Substitutions in an antibody Fv modelled against a 4Fe-4S dicluster protein

The target was a 4Fe-4S dicluster domain-containing protein from an uncultured Roseibium species.

Target sequence: MTLVITSTCIDVKDGVCTTVCPVDCIYEGERMFYIHPTECIECGMCESICPVDAIRYADEVEDEQRPFLALNEAAFLGGSGTVEEPGGWKKGDKPLKDPDELSVLVKRYSKEEVV

Starting Fv, numbered sequentially along each chain: VH: EVQLVESGGGVVQPGGSLRLSCVASGFTFSDYNMNWVRQAPGKGLEWVAFVRNKRNLKYYAESVRGRFTISRDDSKNTVFLQMDSLRPEDTAIYYCAKESFLEGPDRLTPLMDHWGQGTLVTVSS VL: QSALTQPASVSGSPGQSITISCTGTSSDTGLFFYLSWYRQHPGEAPKAIIFDVSSRPSGISNRFSGSKFGNTASLTISGLQAEDEADYYCAAHLSDRNRLFGGGTKVTVL

All structures and binding effects were computed rather than measured, and the predictions may be mistaken.

The first candidate combined heavy-chain Arg107→Asn and Leu108→Phe with light-chain Leu94→Pro, and the predicted effect on binding was detrimental. In the starting design, Arg107 hydrogen-bonded to the backbone of target Cys21 and lay against target Pro22, Leu108 made a main-chain hydrogen bond with target Thr19, and Leu94 grazed target Glu42 and Cys43. The candidate could not be placed reliably on the target, leaving the cause unresolved. The starting design remained the parent.

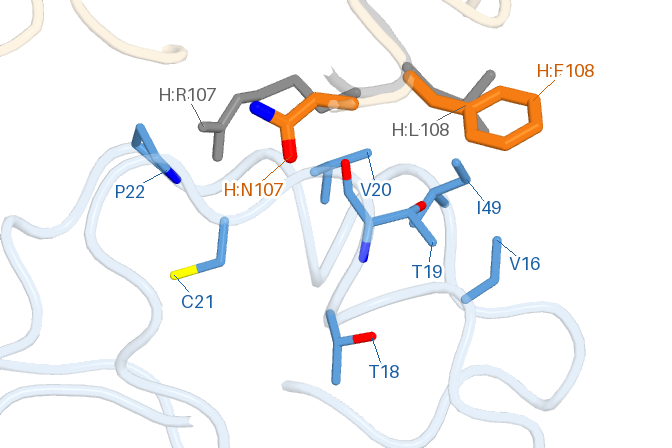
Heavy-chain Arg107→Asn and Leu108→Phe near target Thr19, Cys21 and Pro22, with old side chains in gray, new ones in orange and target residues in blue. In every panel, a dashed line is a polar contact in that particular model; the text counts only contacts that most of the models share.

Heavy-chain Tyr59→Leu with light-chain Arg97→Lys gave a candidate expected to bind more loosely than the parent, which was kept. Both original residues rested on target Tyr57; Tyr59 also hydrogen-bonded to target Glu60, and Arg97 formed salt bridges with target Asp59 and Glu60. The new contacts were uncertain, but leucine lacks the ring and hydroxyl of tyrosine, and lysine keeps the charge of arginine without its flat guanidinium group.

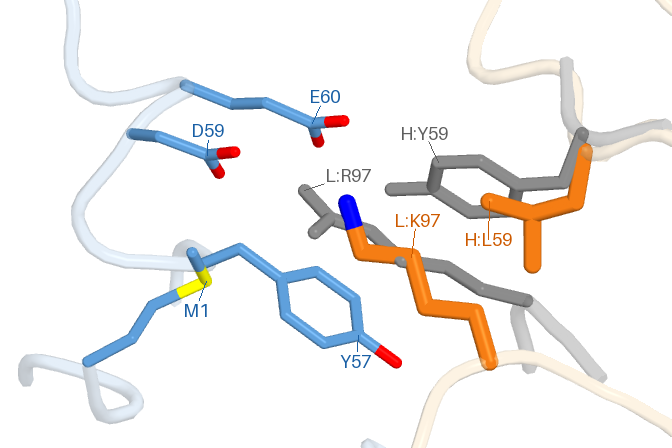
Heavy-chain Tyr59→Leu and light-chain Arg97→Lys, overlaid on the parent's pose, near target Tyr57, Asp59 and Glu60.

With light-chain Asp96→Gln, modelled binding came out stronger than for the parent. The aspartate had hydrogen-bonded to target Ser48 but held its negative charge close to target Glu47. Glutamine kept that bond and the main-chain bond to target Cys43, added a hydrogen bond to Glu47, and settled against target Gly44, Glu47, Ser48 and Tyr57. A longer, neutral amide probably relieved repulsion while filling the site better. This candidate became the parent.

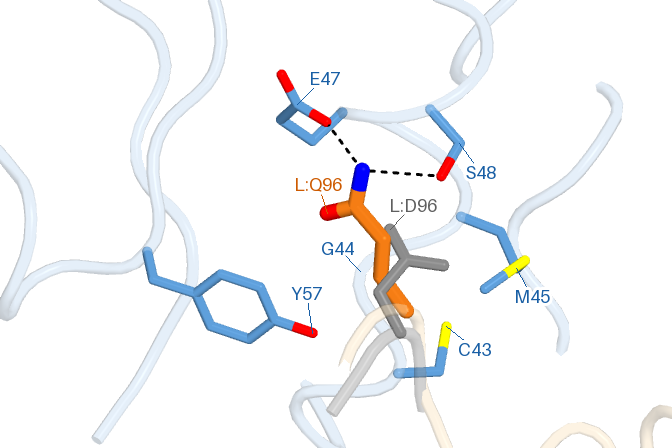
Light-chain Asp96→Gln among target Cys43, Gly44, Glu47, Ser48 and Tyr57.

Heavy-chain Leu108→Tyr with light-chain Leu94→Ile and Ser95→Gly left affinity far lower than before, the model suggested. Leu108 had met target Thr19 through both packing and a main-chain bond, while Ser95 and, marginally, Leu94 touched target Cys43. No dependable complex emerged, so crowding by tyrosine or a looser loop with glycine remained conjecture. The substitutions were dropped.

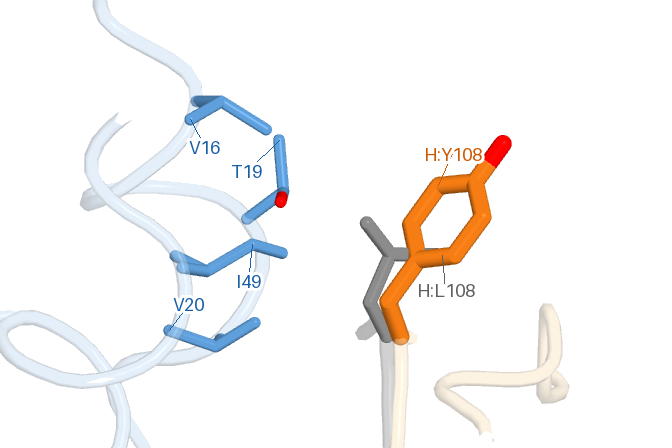
Heavy-chain Leu108→Tyr near target Val16, Thr19, Val20 and Ile49.

When heavy-chain Arg107→Ile and light-chain Tyr34→Phe were introduced, the prediction was tighter binding. In the parent, Arg107 lay against target Val20 and Pro22, whereas isoleucine covered the whole stretch from Thr19 to Pro22. Phe34 lost the tyrosine's hydrogen bond to the target Val20 backbone but kept its contacts with target Pro22, Cys43 and Met45. Heavy-chain Lys54 also came to rest on target Asp53. A branched hydrocarbon plausibly suited the largely nonpolar patch around Pro22, although the two substitutions were not separated. Both were carried forward.

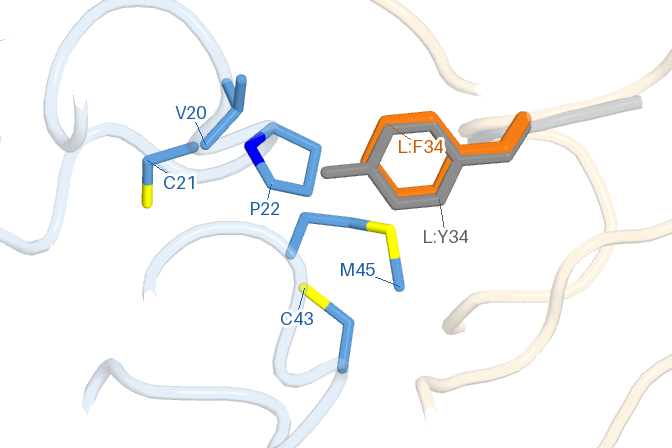
Light-chain Tyr34→Phe beside target Val20, Pro22, Cys43 and Met45.

The computed effect of light-chain Ser95→Trp and Arg97→Val was strongly detrimental, and the parent stood. The binding geometry was unresolved. However, valine could not replace the salt bridges from Arg97 to target Asp59 and Glu60, and tryptophan may have been too large for the place Ser95 occupied against target Cys43.

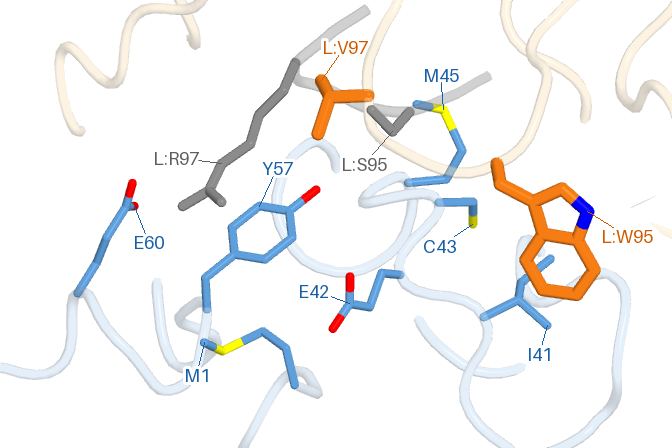
Light-chain Ser95→Trp and Arg97→Val near target Cys43, Tyr57 and Glu60.

Heavy-chain Ile107→Leu with light-chain Ser95→Pro and Arg97→Leu gave a candidate predicted to bind far more loosely than the parent, and it was discarded. Leu107 contacted the same target residues as isoleucine, but Pro95 only brushed target Ile41, Glu42 and Cys43. Leu97 lay against target Gly44, giving up the contact with target Tyr57 and the salt bridges to Asp59 and Glu60. Heavy-chain Lys54, Tyr59 and Phe101 also lost their packing against target Asp53, Glu60 and Ser48, respectively. The lost charge pairing was a plausible contributor, though it was not isolated.

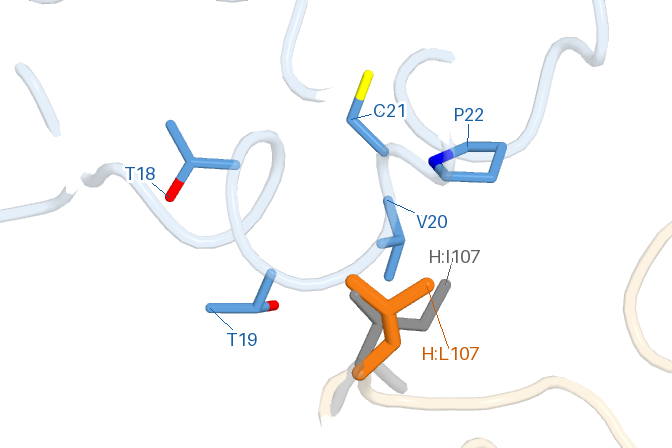
Heavy-chain Ile107→Leu beside target Thr19, Val20, Cys21 and Pro22.

With heavy-chain Tyr59→Leu and Ile107→Leu and light-chain Leu94→Asn, computed binding came out much weaker than for the parent, which was retained. Tyr59 had engaged target Tyr57 and Glu60, and Ile107 target Thr19 through Pro22, while Leu94 scarcely reached target Cys43. Removing the tyrosine may have mattered, but no trustworthy arrangement was obtained to show this.

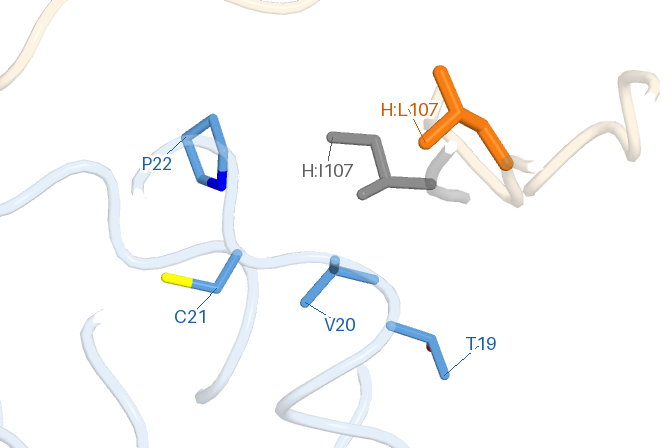
Heavy-chain Ile107→Leu, overlaid on the parent's pose, near target Thr19 through Pro22.

According to the model, heavy-chain Leu57→Lys with light-chain Phe34→Tyr and Gln96→Asn left affinity lower than before. Lys57 turned a glancing contact into a salt bridge with target Glu60, and Tyr34 regained its bond to the target Val20 backbone. Asn96 stopped packing against target Ser48 but added hydrogen bonds to target Gly44, Glu47 and Tyr57. Meanwhile, heavy-chain Arg55 exchanged target Glu47 for Glu62 as a salt-bridge partner, and heavy-chain Tyr59 no longer lay against Glu60. The contacts did not clearly explain the result, which came despite the added polar bonds. The parent was unchanged.

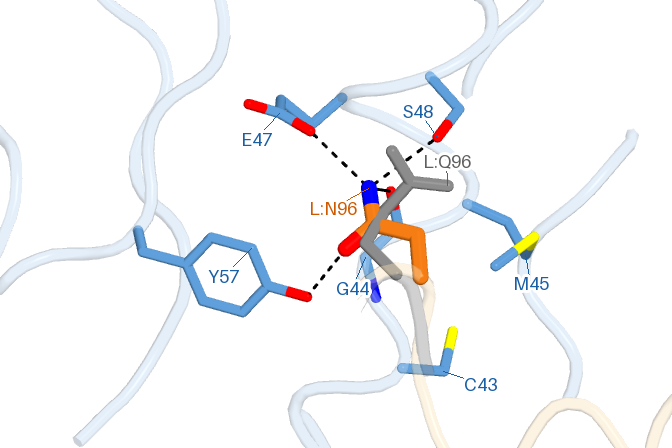
Light-chain Gln96→Asn among target Gly44, Glu47, Ser48 and Tyr57.

Introducing heavy-chain Tyr59→Ser alone led to much looser predicted binding, and it was not adopted. Although the complex could not be modelled with confidence, serine was probably too short to reproduce the ring's packing against target Tyr57 and Glu60 or to deliver a hydroxyl to Glu60. This agreed with the declines in the candidates carrying leucine here.

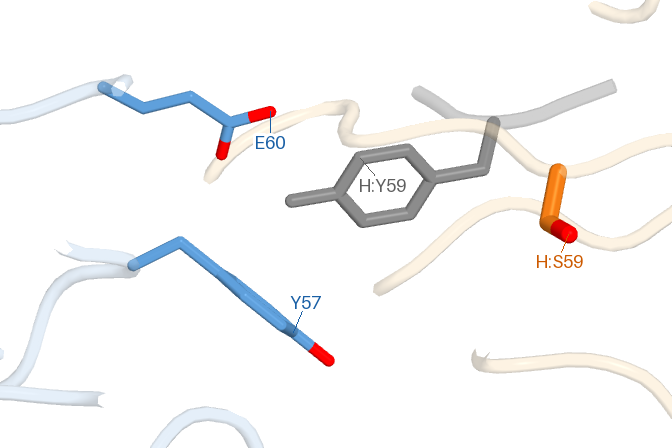
Heavy-chain Tyr59→Ser beside target Tyr57 and Glu60.

The modelled effect of heavy-chain Leu57→Val and Met112→Phe with light-chain Phe34→Tyr was favorable. Tyr34 restored the hydrogen bond to the target Val20 backbone and kept the ring contacts. Val57, like leucine, only skimmed the target, and neither residue at position 112 contacted it consistently. Elsewhere, heavy-chain Asn33 gained a hydrogen bond to target Ser48 and light-chain Gln96 one to the target Gly44 backbone, while light-chain His93 lost contact with target Met45. Because Tyr34 had also returned in a candidate predicted to be weaker, indirect effects of the heavy-chain substitutions on loop shape may have contributed. All three passed into the new parent.

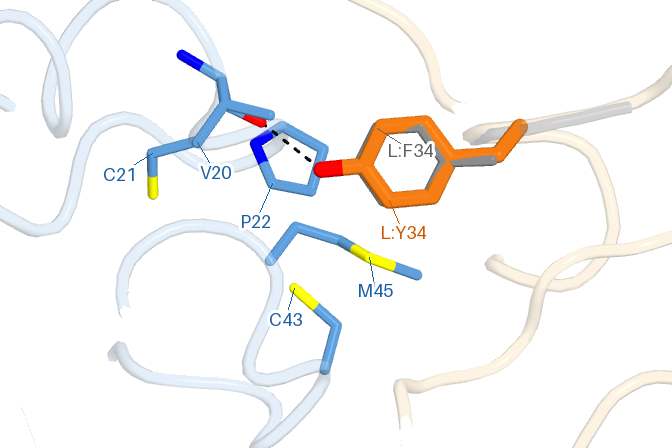
Light-chain Phe34→Tyr beside target Val20, Pro22, Cys43 and Met45.

Heavy-chain Asn33→Leu with light-chain Arg97→Ile was expected to bind far more loosely than the parent and was set aside. The new side chains could not be located reliably. Neither hydrocarbon, however, could supply the hydrogen bond from Asn33 to target Ser48 or the salt bridges from Arg97 to target Asp59 and Glu60.

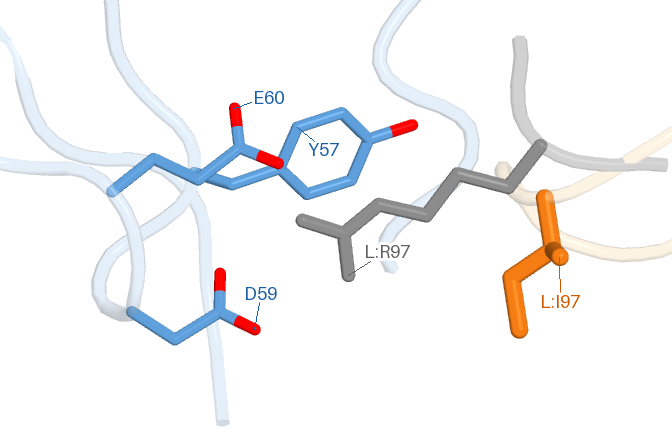
Light-chain Arg97→Ile, overlaid on the parent's pose, near target Tyr57, Asp59 and Glu60.

With heavy-chain Ile107→Ala, predicted binding came out weaker than for the parent. In this parent isoleucine rested on target Pro22, whereas alanine made only faint contact with target Thr19. The position therefore seemed to need enough bulk to reach the proline ring, and isoleucine was kept.

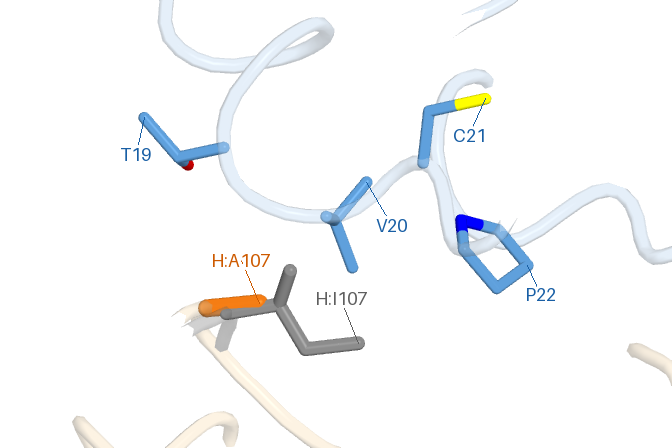
Heavy-chain Ile107→Ala near target Thr19 and Pro22.

The model indicated that heavy-chain Arg52→Tyr, Tyr59→Leu and Phe101→Ile left affinity far lower than before. Arg52 had formed salt bridges with target Glu47 and Asp53 and bonded to the target backbone at Glu47 and Ser48. Tyr59 had held target Tyr57 and Glu60, and Phe101 had covered target Val20, Met45, Ser48 and Ile49. With these well-connected residues replaced together and no credible complex, the loss could not be apportioned.

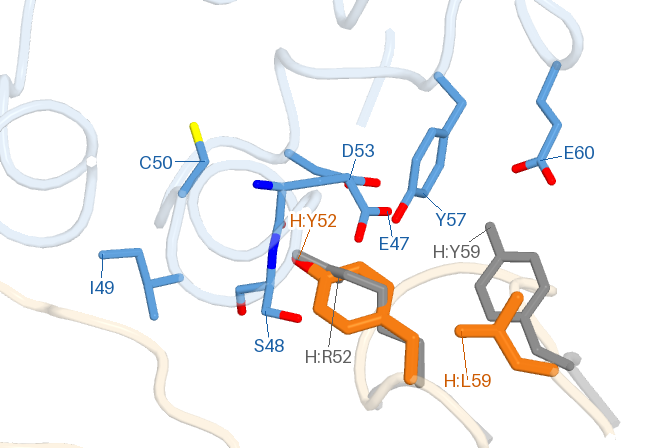
Heavy-chain Arg52→Tyr and Tyr59→Leu, overlaid on the parent's pose, near target Glu47, Asp53, Tyr57 and Glu60.

The standing parent was thus the best design overall, with a confidently modelled interface and far better predicted binding than the start. It carried heavy-chain Leu57→Val, Arg107→Ile and Met112→Phe and light-chain Asp96→Gln, light-chain position 34 having reverted to tyrosine.

Final sequence: VH: EVQLVESGGGVVQPGGSLRLSCVASGFTFSDYNMNWVRQAPGKGLEWVAFVRNKRNVKYYAESVRGRFTISRDDSKNTVFLQMDSLRPEDTAIYYCAKESFLEGPDILTPLFDHWGQGTLVTVSS VL: QSALTQPASVSGSPGQSITISCTGTSSDTGLFFYLSWYRQHPGEAPKAIIFDVSSRPSGISNRFSGSKFGNTASLTISGLQAEDEADYYCAAHLSQRNRLFGGGTKVTVL

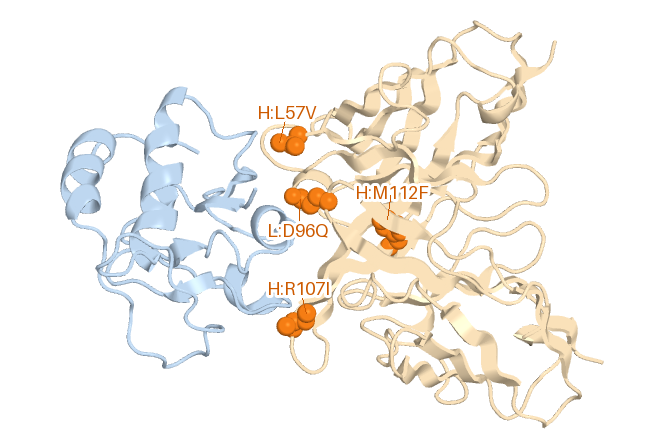
The final complex, with the target in pale blue, the Fv in pale orange and side chains that differ from the start as orange spheres.

Overall, the predictions favored nonpolar and aromatic side chains over target Val20, Pro22 and Met45, supplied by heavy-chain Phe101, Ile107, Leu108 and Pro110 and light-chain Phe33 and Tyr34. Against target Glu47, Asp53, Asp59 and Glu60, they favored retaining heavy-chain Arg52 and Arg55 and light-chain Arg97, with heavy-chain Asn33 bonding to nearby target Ser48, although none of these was tested alone. Single substitutions gave the clearest preferences: a neutral glutamine at light-chain 96, tyrosine at heavy-chain 59 and a side chain larger than alanine at heavy-chain 107. The predictions argued against placing an acid beside target Glu47, shortening the side chains that reach target Pro22 and Tyr57 and, less directly, replacing the salt-bridging arginines with uncharged residues.